Binding a mixed-charge surface on a phage tail protein with an antibody Fv

The target is a tail protein from an unclassified member of the Caudoviricetes, the tailed bacteriophages; the sequence may be one domain of it. The site poses a mixed chemical problem. Acidic E2, E9, D18 and D28 lie among basic K4, K6, R13, K84 and R87, while V5, V8, I20, Y21, Y22 and Y37 offer greasy or aromatic surface. A binder must match charges with the right sign and still bury its nonpolar side chains. All structures and binding outcomes here are computed by structure prediction, not measured, so whether any design really binds is unknown.

Target sequence: METKVKFVEMMSRLLDTDNIYYEMIPEDNKIFPAFAYIFDDQQSTNEIKGSPQNQLILVSFDIATKSVDDLDAIQCKLLSLSGKRNRWFQLVQVVSQADGGTNIETQGDIVTALASITLYS

The binder is an antibody Fv, numbered sequentially along each chain. In the starting model, heavy-chain Y31, L33, L56 and L100 cover nonpolar surface, while light-chain D32, E33 and D35 face R87, K84 and R13. Each design below alters the current lead, the best design so far.

Starting design: VH: QVQLQESGPGLVKPSETLSLTCTVSGGSDGYALYSWVRQPPGKGLEWIGYIDNSGLAVYNPSLKSRLTISVDMSKSQFSLTLSSATAADTAVYYCARGGLLNKVITLSYWGQGTLVTVSS VL: DIVMTQSPLSLPVTPGEPASISCRSSQSLLDDEDDNLLAWYLQKPGQSPQLLIYLASKRASGVPDRFSGSGSGTDFTLKISRVEAEDVGVYYCMQKLEPPLTFGQGTRLEIK

In silico complex, binder last:
Amino acid sequence: METKVKFVEMMSRLLDTDNIYYEMIPEDNKIFPAFAYIFDDQQSTNEIKGSPQNQLILVSFDIATKSVDDLDAIQCKLLSLSGKRNRWFQLVQVVSQADGGTNIETQGDIVTALASITLYS
Amino acid sequence: QVQLQESGPGLVKPSETLSLTCTVSGGSDGYALYSWVRQPPGKGLEWIGYIDNSGLAVYNPSLKSRLTISVDMSKSQFSLTLSSATAADTAVYYCARGGLLNKVITLSYWGQGTLVTVSS
Amino acid sequence: DIVMTQSPLSLPVTPGEPASISCRSSQSLLDDEDDNLLAWYLQKPGQSPQLLIYLASKRASGVPDRFSGSGSGTDFTLKISRVEAEDVGVYYCMQKLEPPLTFGQGTRLEIK
Repeated sequence: METKVKFVEMMSRLLDTDNIYYEMIPEDNKIFPAFAYIFDDQQSTNEIKGSPQNQLILVSFDIATKSVDDLDAIQCKLLSLSGKRNRWFQLVQVVSQADGGTNIETQGDIVTALASITLYS
Repeated sequence: QVQLQESGPGLVKPSETLSLTCTVSGGSDGYALYSWVRQPPGKGLEWIGYIDNSGLAVYNPSLKSRLTISVDMSKSQFSLTLSSATAADTAVYYCARGGLLNKVITLSYWGQGTLVTVSS
Repeated sequence: DIVMTQSPLSLPVTPGEPASISCRSSQSLLDDEDDNLLAWYLQKPGQSPQLLIYLASKRASGVPDRFSGSGSGTDFTLKISRVEAEDVGVYYCMQKLEPPLTFGQGTRLEIK
């Protein structure tokens, strides 16, 4: 739990925005850039008692911007996270950034992308 | 504008379960922590716990063995149950919401509070 | 648990005069980004707490500029430059560095 709170705060700081949503960016959103994230729970081990398991959290991180230049700047910022460590994360890795949003056909000039982020805690 | 409203019985008998619900209106879809805080009459504030949008809760260790916080996003409600109530649980109970505020999650919106008395 | 200690616990003030409230934490409230995870709340008589200051020094929306926060690490101060009658109530500091979230004991500000 605390790791997820700290992740959201870290991303807000890195991207200089509070416009971050759980699961999806609202369809009526008018403010850009906007972001959404999903924590992919790879470790639901609380139902099974036993030895400790690795604490791995996969994050799907959606990006929506109004320009390719803004998207490029955001992707550079995300790459700067790779290798980061602090008191809440043993390691942060940006695993991949896929350009899913050079497709301008959706919602006018909105440019989108997806980043995959791994949190080791 | 976010508004929070506590509801539930104002009187609880000792050994029974204290149960409260907070209804949230005017909120955004952004990440948030939904918290319970209580204040015994004439005393200070005590954090009970919080729950996030996904239903994961963190409890004050002093209450953890008796405490459950849950969320129902379809009703925009979160709830508190505290089993085995005693007179020490008599307090005004507040619900609160904290979203991102200048990049940090901060409890910005508070309900009006509801007094719960534990008495026979 | 992080212990939050406020002083004074009672603060009688003449209207128009400044007031100062101290909050000390048992451990540093700096996070890895060098922000102090401390907030100040005012609970006016008969009301719920309202946020005044977050991140030790930032005013919440709608809070008058006579309120200011300062400090870092373990020592924090809330100042009111000119106390008004509407400022009466109990002031609480709260840490959000880690659960359990903890409050100071409160400082009761009164007009004398």

The first design carries two mutations in the third heavy-chain loop, V104→R and I105→Y. V104 only grazes the target's E9, whereas I105 packs against E9 and makes a backbone H-bond to it. The binder bearing both mutations is predicted to stick to the target worse than the current lead, which stays unchanged. The model finds no clear placement for either new side chain. Both are larger than the ones they replace, so crowding is a possible reason.

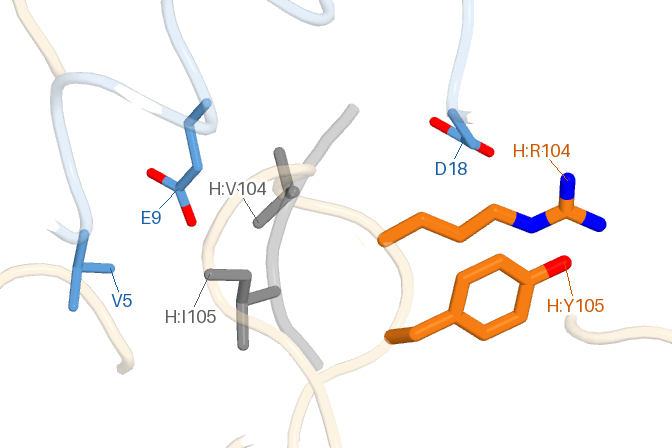
Heavy-chain V104→R and I105→Y, with old side chains gray, new ones orange and target residues V5, E9 and D18 blue; the variant is laid onto the earlier design's pose. Only one of the repeated predictions is pictured each time, with dashes for its possible hydrogen bonds; only those that persist from model to model count as bonds in the text.

The second design pairs heavy-chain D29→R with light-chain L37→H. D29, in the first heavy-chain loop, packs on the target's P26; L37, in the first light-chain loop, lies at the edge of K6. With both mutations in place, the target is predicted to be engaged better than by the current lead, and both are carried forward. R29 now lies close to Y21 and Y22, and H37 lightly touches K6, E9 and R13. These contacts are slight and do not explain the gain.

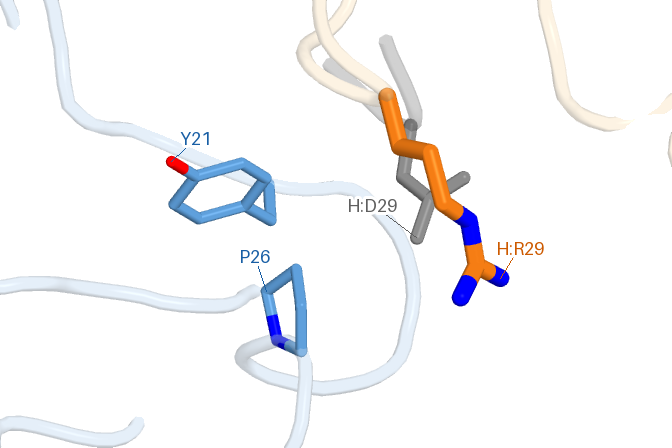
Heavy-chain D29→R, with target residues Y21 and P26.

Next come heavy-chain G30→F and D52→A with light-chain D32→N. G30 brushes I20 and Y21, D52 packs on M1, and D32 packs on N86 and R87 while its side chain H-bonds to the backbone of R87. Probably, the three mutations leave the binder holding the target far less tightly, by prediction, so the lead stands. No reliable pose emerges. One likely contributor is D32→N, which removes a negative charge beside basic R87.

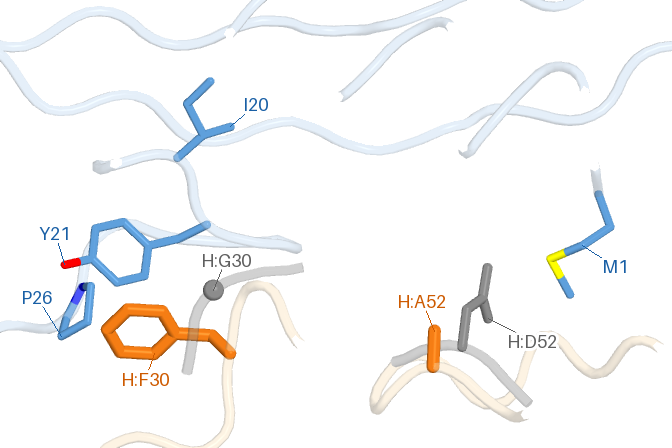
Heavy-chain G30→F and D52→A, laid onto the earlier design's pose, with target residues M1, I20, Y21 and P26.

The fourth design combines heavy-chain L33→W, D52→N and L101→F. L33 packs on the target's V5, D52 on M1, and L101 just reaches D18. What happens to predicted binding with this trio is that it goes down, and by a large margin; the lead is kept. The modelled complex has no dependable arrangement. Two leucines become bulkier aromatics, which may not fit, but the three effects cannot be separated.

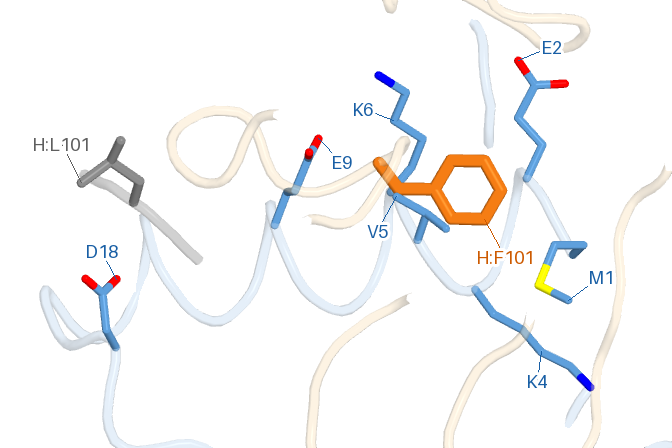
Heavy-chain L101→F, laid onto the earlier design's pose, with target residues M1, E2, K4, V5, K6, E9 and D18.

The fifth design makes heavy-chain V58→S and light-chain D32→E. V58, in the second heavy-chain loop, packs on M1; D32 has the contacts with N86 and R87 described above. The binder with both mutations should, by prediction, bind the target more avidly than the current lead, and both are carried forward. E32 keeps the H-bond to the backbone of R87 and adds a salt bridge with that residue, while S58 sits lightly by E2. Heavy-chain Y50 gains an H-bond to E2, though K103 loses its contacts with S12 and D16. The retained negative charge beside R87 plausibly helps, but V58→S may contribute too.

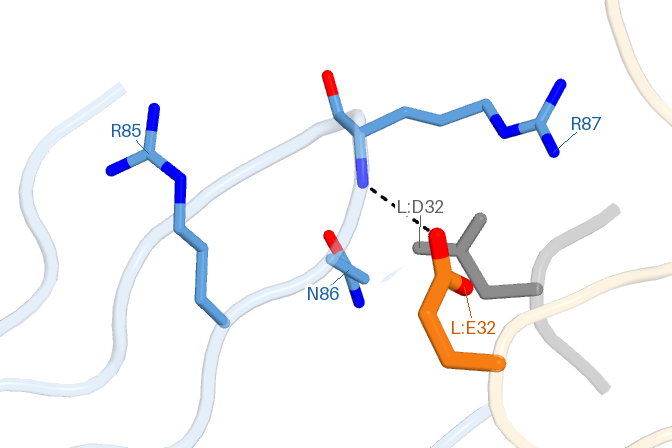
Light-chain D32→E, with target residues R85, N86 and R87.

Three light-chain mutations follow: E33→G, D35→S and L97→K. E33 packs on R13 and forms a salt bridge with K84, D35 forms one with R13, and L97 packs on R87 and makes a backbone H-bond to K6. The binder bearing them is predicted to stick to the target far worse than the current lead, which remains. Its pose is unresolved. The likely reason is charge: two acids facing basic residues are lost, and a lysine is added near K6 and R87.

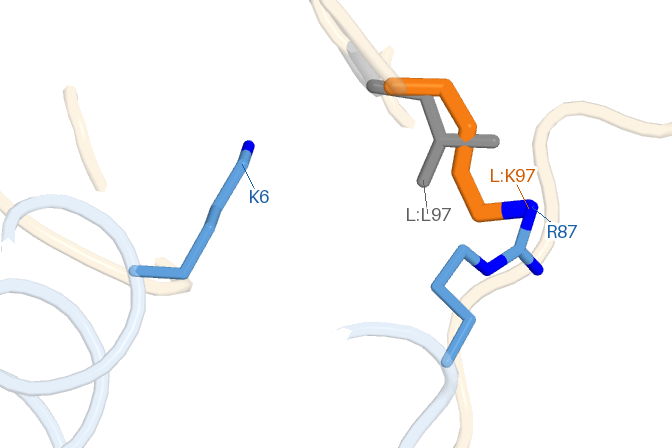
Light-chain L97→K, laid onto the earlier design's pose, with target residues K6 and R87.

The seventh design has heavy-chain Y31→L and L33→T plus light-chain S28→D. Y31 packs on V8, and its backbone H-bonds with the backbone of D18 and I20; L33 packs on V5, while S28 has no steady target contact. With these mutations in place, the target is predicted to be engaged far worse than by the current lead, so none is kept. The model settles on no credible interface. Losing an aromatic ring near V8 and placing a polar threonine against V5 may both weaken nonpolar packing.

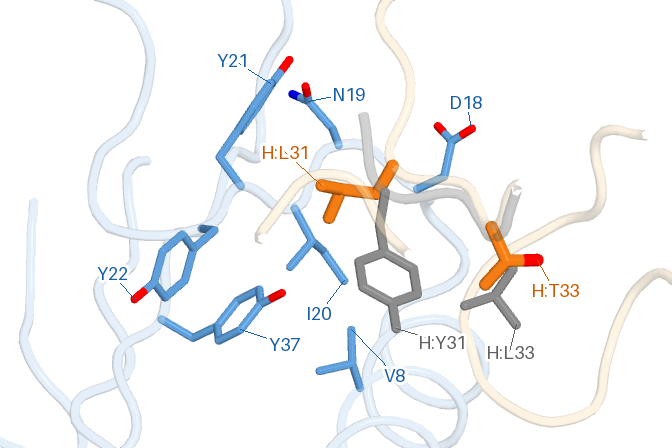
Heavy-chain Y31→L and L33→T, laid onto the earlier design's pose, with target residues V8, D18, N19, I20, Y21, Y22 and Y37.

The eighth design returns heavy-chain position 29 to its starting residue, R29→D, and adds light-chain E33→F. In the lead, R29 packs on P26 and forms a salt bridge with D28; E33 packs on R13 and bridges to K84. Probably, this pair leaves the binder holding the target less tightly, by prediction, and the lead stands. The pose shifts. D29 packs on Y21 and P26, and F33 on M10 and R13, but both salt bridges are gone. That loss of matched charge is a reasonable explanation, shared between the two positions.

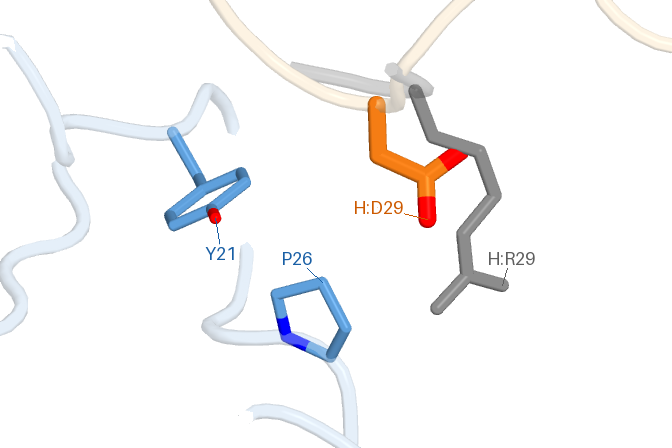
Heavy-chain R29→D, with the old binder laid onto the new pose and target residues Y21 and P26 shown.

Heavy-chain G30→L and L56→F come next. G30 skims D18, I20 and Y21, and L56 packs on K4 and V5. What happens to predicted binding with this pair is that it goes down sharply, and the lead is retained. No trustworthy placement is found. Both side chains grow, so crowding is possible, though neither mutation is tested alone.

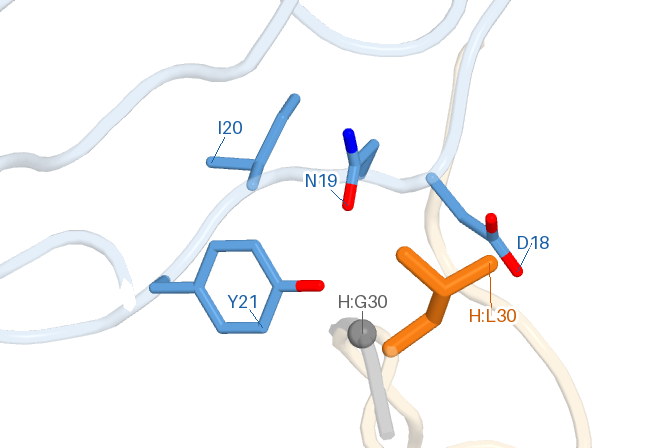
Heavy-chain G30→L, laid onto the earlier design's pose, with target residues D18, N19, I20 and Y21.

The tenth design joins heavy-chain V104→I to light-chain D35→S. V104 sits at the margin of E9; D35 packs on R13 and forms a salt bridge with it. The binder with both mutations should, by prediction, bind the target far less avidly than the current lead, which is unchanged. Its binding mode is uncertain. Serine cannot replace the negative charge facing R13, a likely part of the loss.

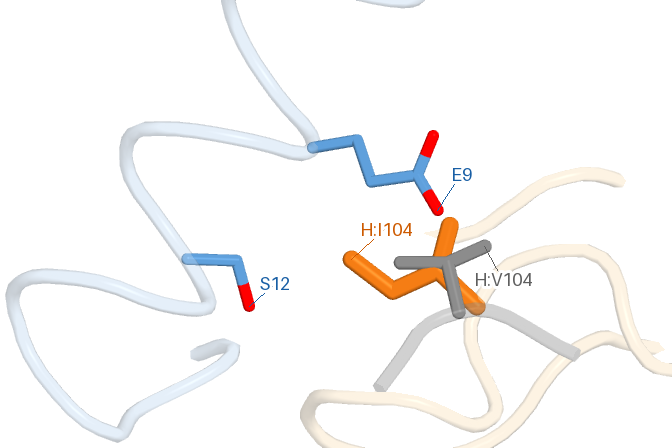
Heavy-chain V104→I, with target residues E9 and S12.

Next are heavy-chain S54→V and N102→Y. S54 packs on Y22, and N102 makes no steady contact with the target. The binder bearing them is predicted to stick to the target far worse than the current lead, so both are dropped. The model gives no firm pose, and the earlier contacts do not explain so large a loss.

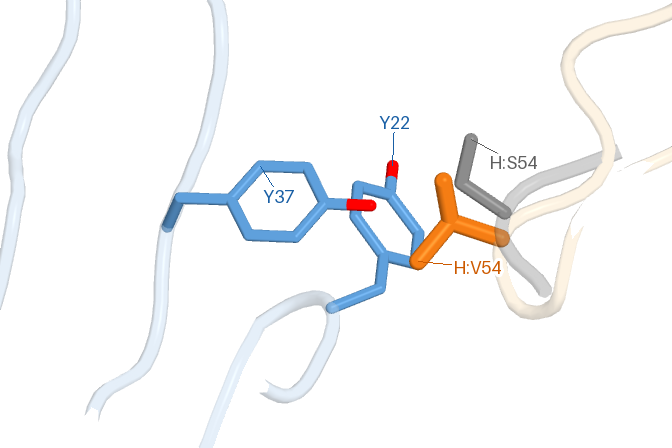
Heavy-chain S54→V, laid onto the earlier design's pose, with target residues Y22 and Y37.

The twelfth design carries heavy-chain R29→W and light-chain D35→A. R29 packs on P26 and bridges to D28; D35 packs on R13 and bridges to it. With both mutations in place, the target is predicted to be engaged worse than by the current lead, which stays. The pose shifts, W29 packs on Y21 and P26, and A35 only skims R13. Heavy-chain Y50 and D52 gain packing on M1, but the two salt bridges are lost, which may outweigh the new contacts.

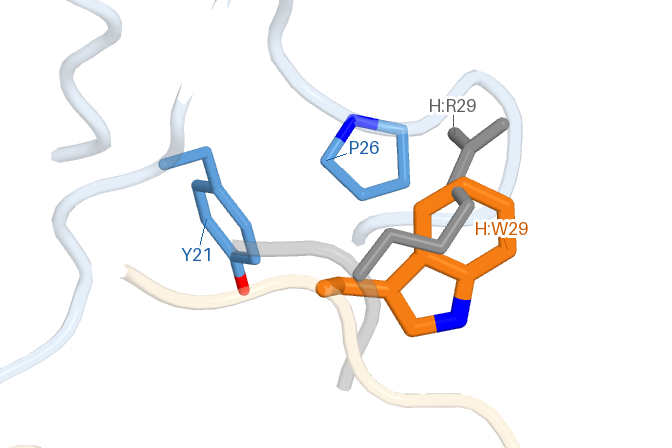
Heavy-chain R29→W, with the old binder laid onto the new pose and target residues Y21 and P26 shown.

The next trio is heavy-chain L56→T and N102→R with light-chain L97→Y. L56 packs on K4 and V5, N102 has no steady contact, and L97 packs on R87 and makes its backbone H-bond to K6. Probably, these mutations leave the binder holding the target far less tightly, by prediction, and the lead is kept. No clear interface forms. Threonine offers less nonpolar surface than leucine, a possible contributor, but the trio does not isolate it.

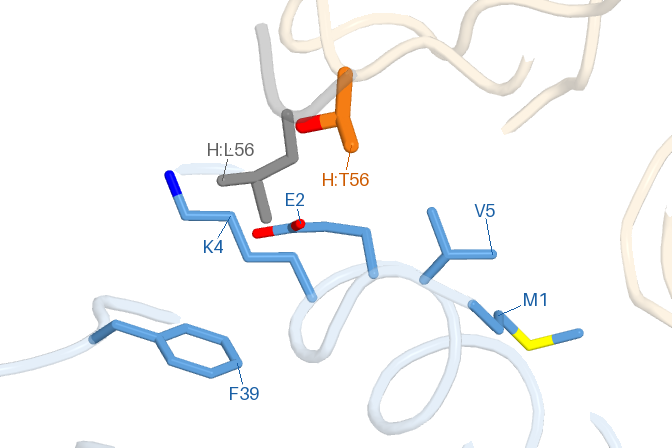
Heavy-chain L56→T, with target residues M1, E2, K4, V5 and F39.

The fourteenth design has heavy-chain G30→S and N102→F with light-chain D31→T. G30 lies near D18, I20 and Y21, N102 lacks a steady contact, and D31 forms a salt bridge with R13. What happens to predicted binding with this set is that it goes down by a wide margin; the lead remains. The pose is not resolved. Removing the acid that faces R13 is one plausible cause.

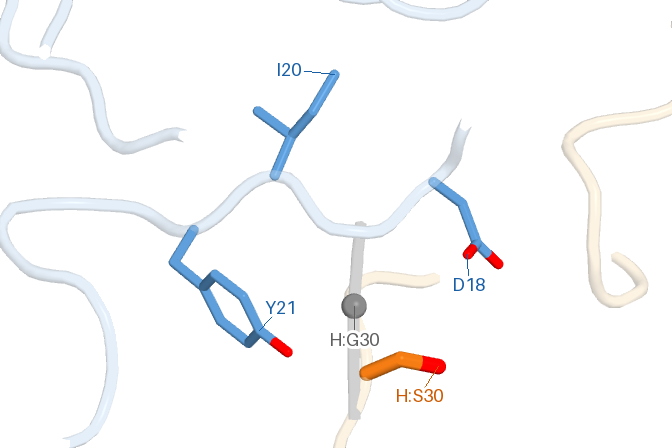
Heavy-chain G30→S, laid onto the earlier design's pose, with target residues D18, I20 and Y21.

Heavy-chain Y31→E and S54→Y are then joined by light-chain L30→Y. Y31 packs on V8 and pairs by backbone with D18 and I20, S54 packs on Y22, and L30 makes a backbone H-bond to R87. The binder with these mutations should, by prediction, bind the target far less avidly than the current lead, so none is adopted. Its placement is unsettled. A charged glutamate is a poor substitute for an aromatic ring against V8, which may account for part of the loss.

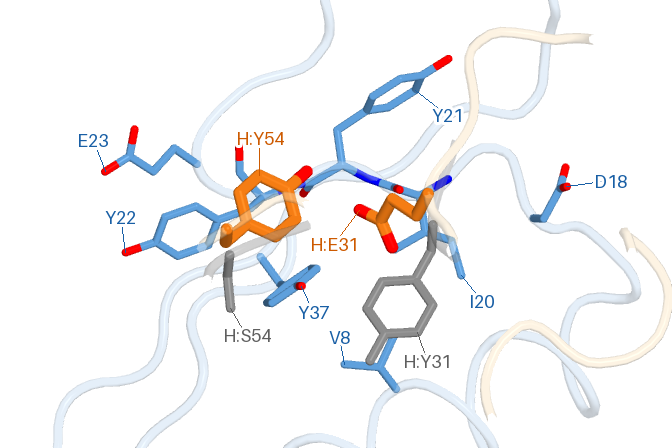
Heavy-chain Y31→E and S54→Y, laid onto the earlier design's pose, with target residues V8, D18, I20, Y21, Y22, E23 and Y37.

The sixteenth design combines heavy-chain K103→G and I105→V with light-chain L97→Y. K103 merely grazes R13, I105 now has no steady contact, and L97 has the contacts with K6 and R87 already described. The binder bearing all three is predicted to stick to the target better than the current lead, and all are carried forward. Y97 packs on R87 and H-bonds to it, while V105 makes a backbone H-bond to E9. Some contacts to D18 and R87 are lost elsewhere, but Y50 and L56 now pack on M1. An aromatic, polar tyrosine suits R87, a likely but unisolated part of the gain.

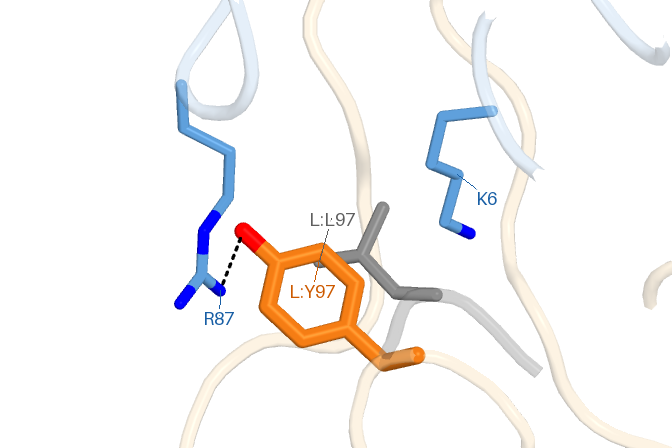
Light-chain L97→Y, with target residues K6 and R87.

The last design makes heavy-chain Y31→L, L33→E and S54→D. Y31 packs on V8 and Y37 and pairs by backbone with I20, L33 packs on V5, and S54 on Y22. With these mutations in place, the target is predicted to be engaged far worse than by the current lead. L31 packs on V5, E33 scarcely meets V5, and D54 forms a salt bridge with K4. Meanwhile light-chain E32, K96 and Y97 lose polar contacts. Putting a charge against nonpolar V5 is probably unfavorable, and the new bridge does not compensate.

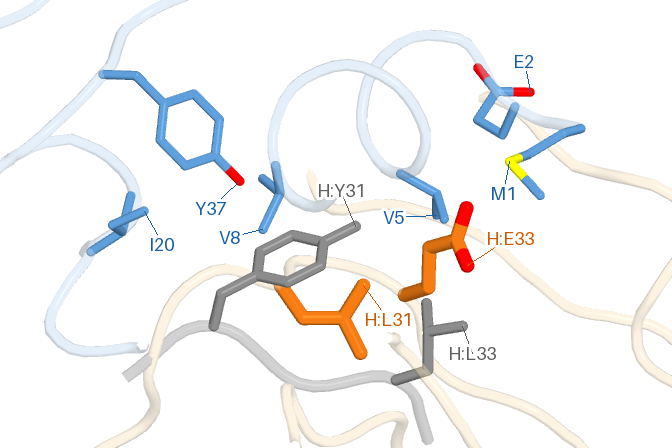
Heavy-chain Y31→L and L33→E, with target residues M1, E2, V5, V8, I20 and Y37.

The best design overall is therefore the sixteenth, predicted to bind far better than the start. It carries heavy-chain D29→R, V58→S, K103→G and I105→V, and light-chain L37→H, D32→E and L97→Y.

Final design: VH: QVQLQESGPGLVKPSETLSLTCTVSGGSRGYALYSWVRQPPGKGLEWIGYIDNSGLASYNPSLKSRLTISVDMSKSQFSLTLSSATAADTAVYYCARGGLLNGVVTLSYWGQGTLVTVSS VL: DIVMTQSPLSLPVTPGEPASISCRSSQSLLDEEDDNHLAWYLQKPGQSPQLLIYLASKRASGVPDRFSGSGSGTDFTLKISRVEAEDVGVYYCMQKYEPPLTFGQGTRLEIK

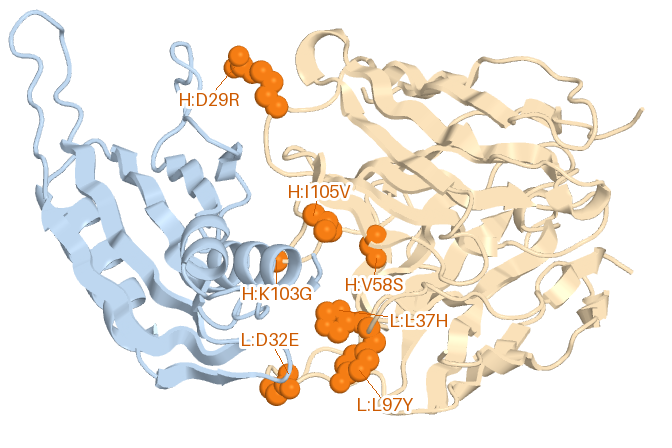
The whole final complex, target pale blue and binder pale orange, with side chains that differ from the start as orange spheres.

The predictions favor a binder that divides its work between the chains. The light chain supplies negative charge to a basic patch: E32 for R87, E33 for K84 and D35 for R13. Every design that neutralizes one of these acids fares worse, though always alongside other mutations. At position 97, tyrosine appears in both a better and a far worse design, so it depends on its company; lysine there, near K6 and R87, is best avoided.

The heavy chain supplies the nonpolar contacts. Y31 calls for an aromatic side chain against V8 and Y37, and L33 and L56 for leucine near V5, M1 and K4; no replacement tried at these positions improves the prediction. R29 suits D28 and P26 better than aspartate or tryptophan does, as far as paired mutations can show. V105 seems to fit beside E9, where the larger tyrosine does not. G30, D52, S54, N102 and V104 are also best left alone, since every design that changes them is predicted to be worse, even where the contacts do not say why. Above all, avoid stripping acids from the light chain's basic patch or placing charge against V5 and V8.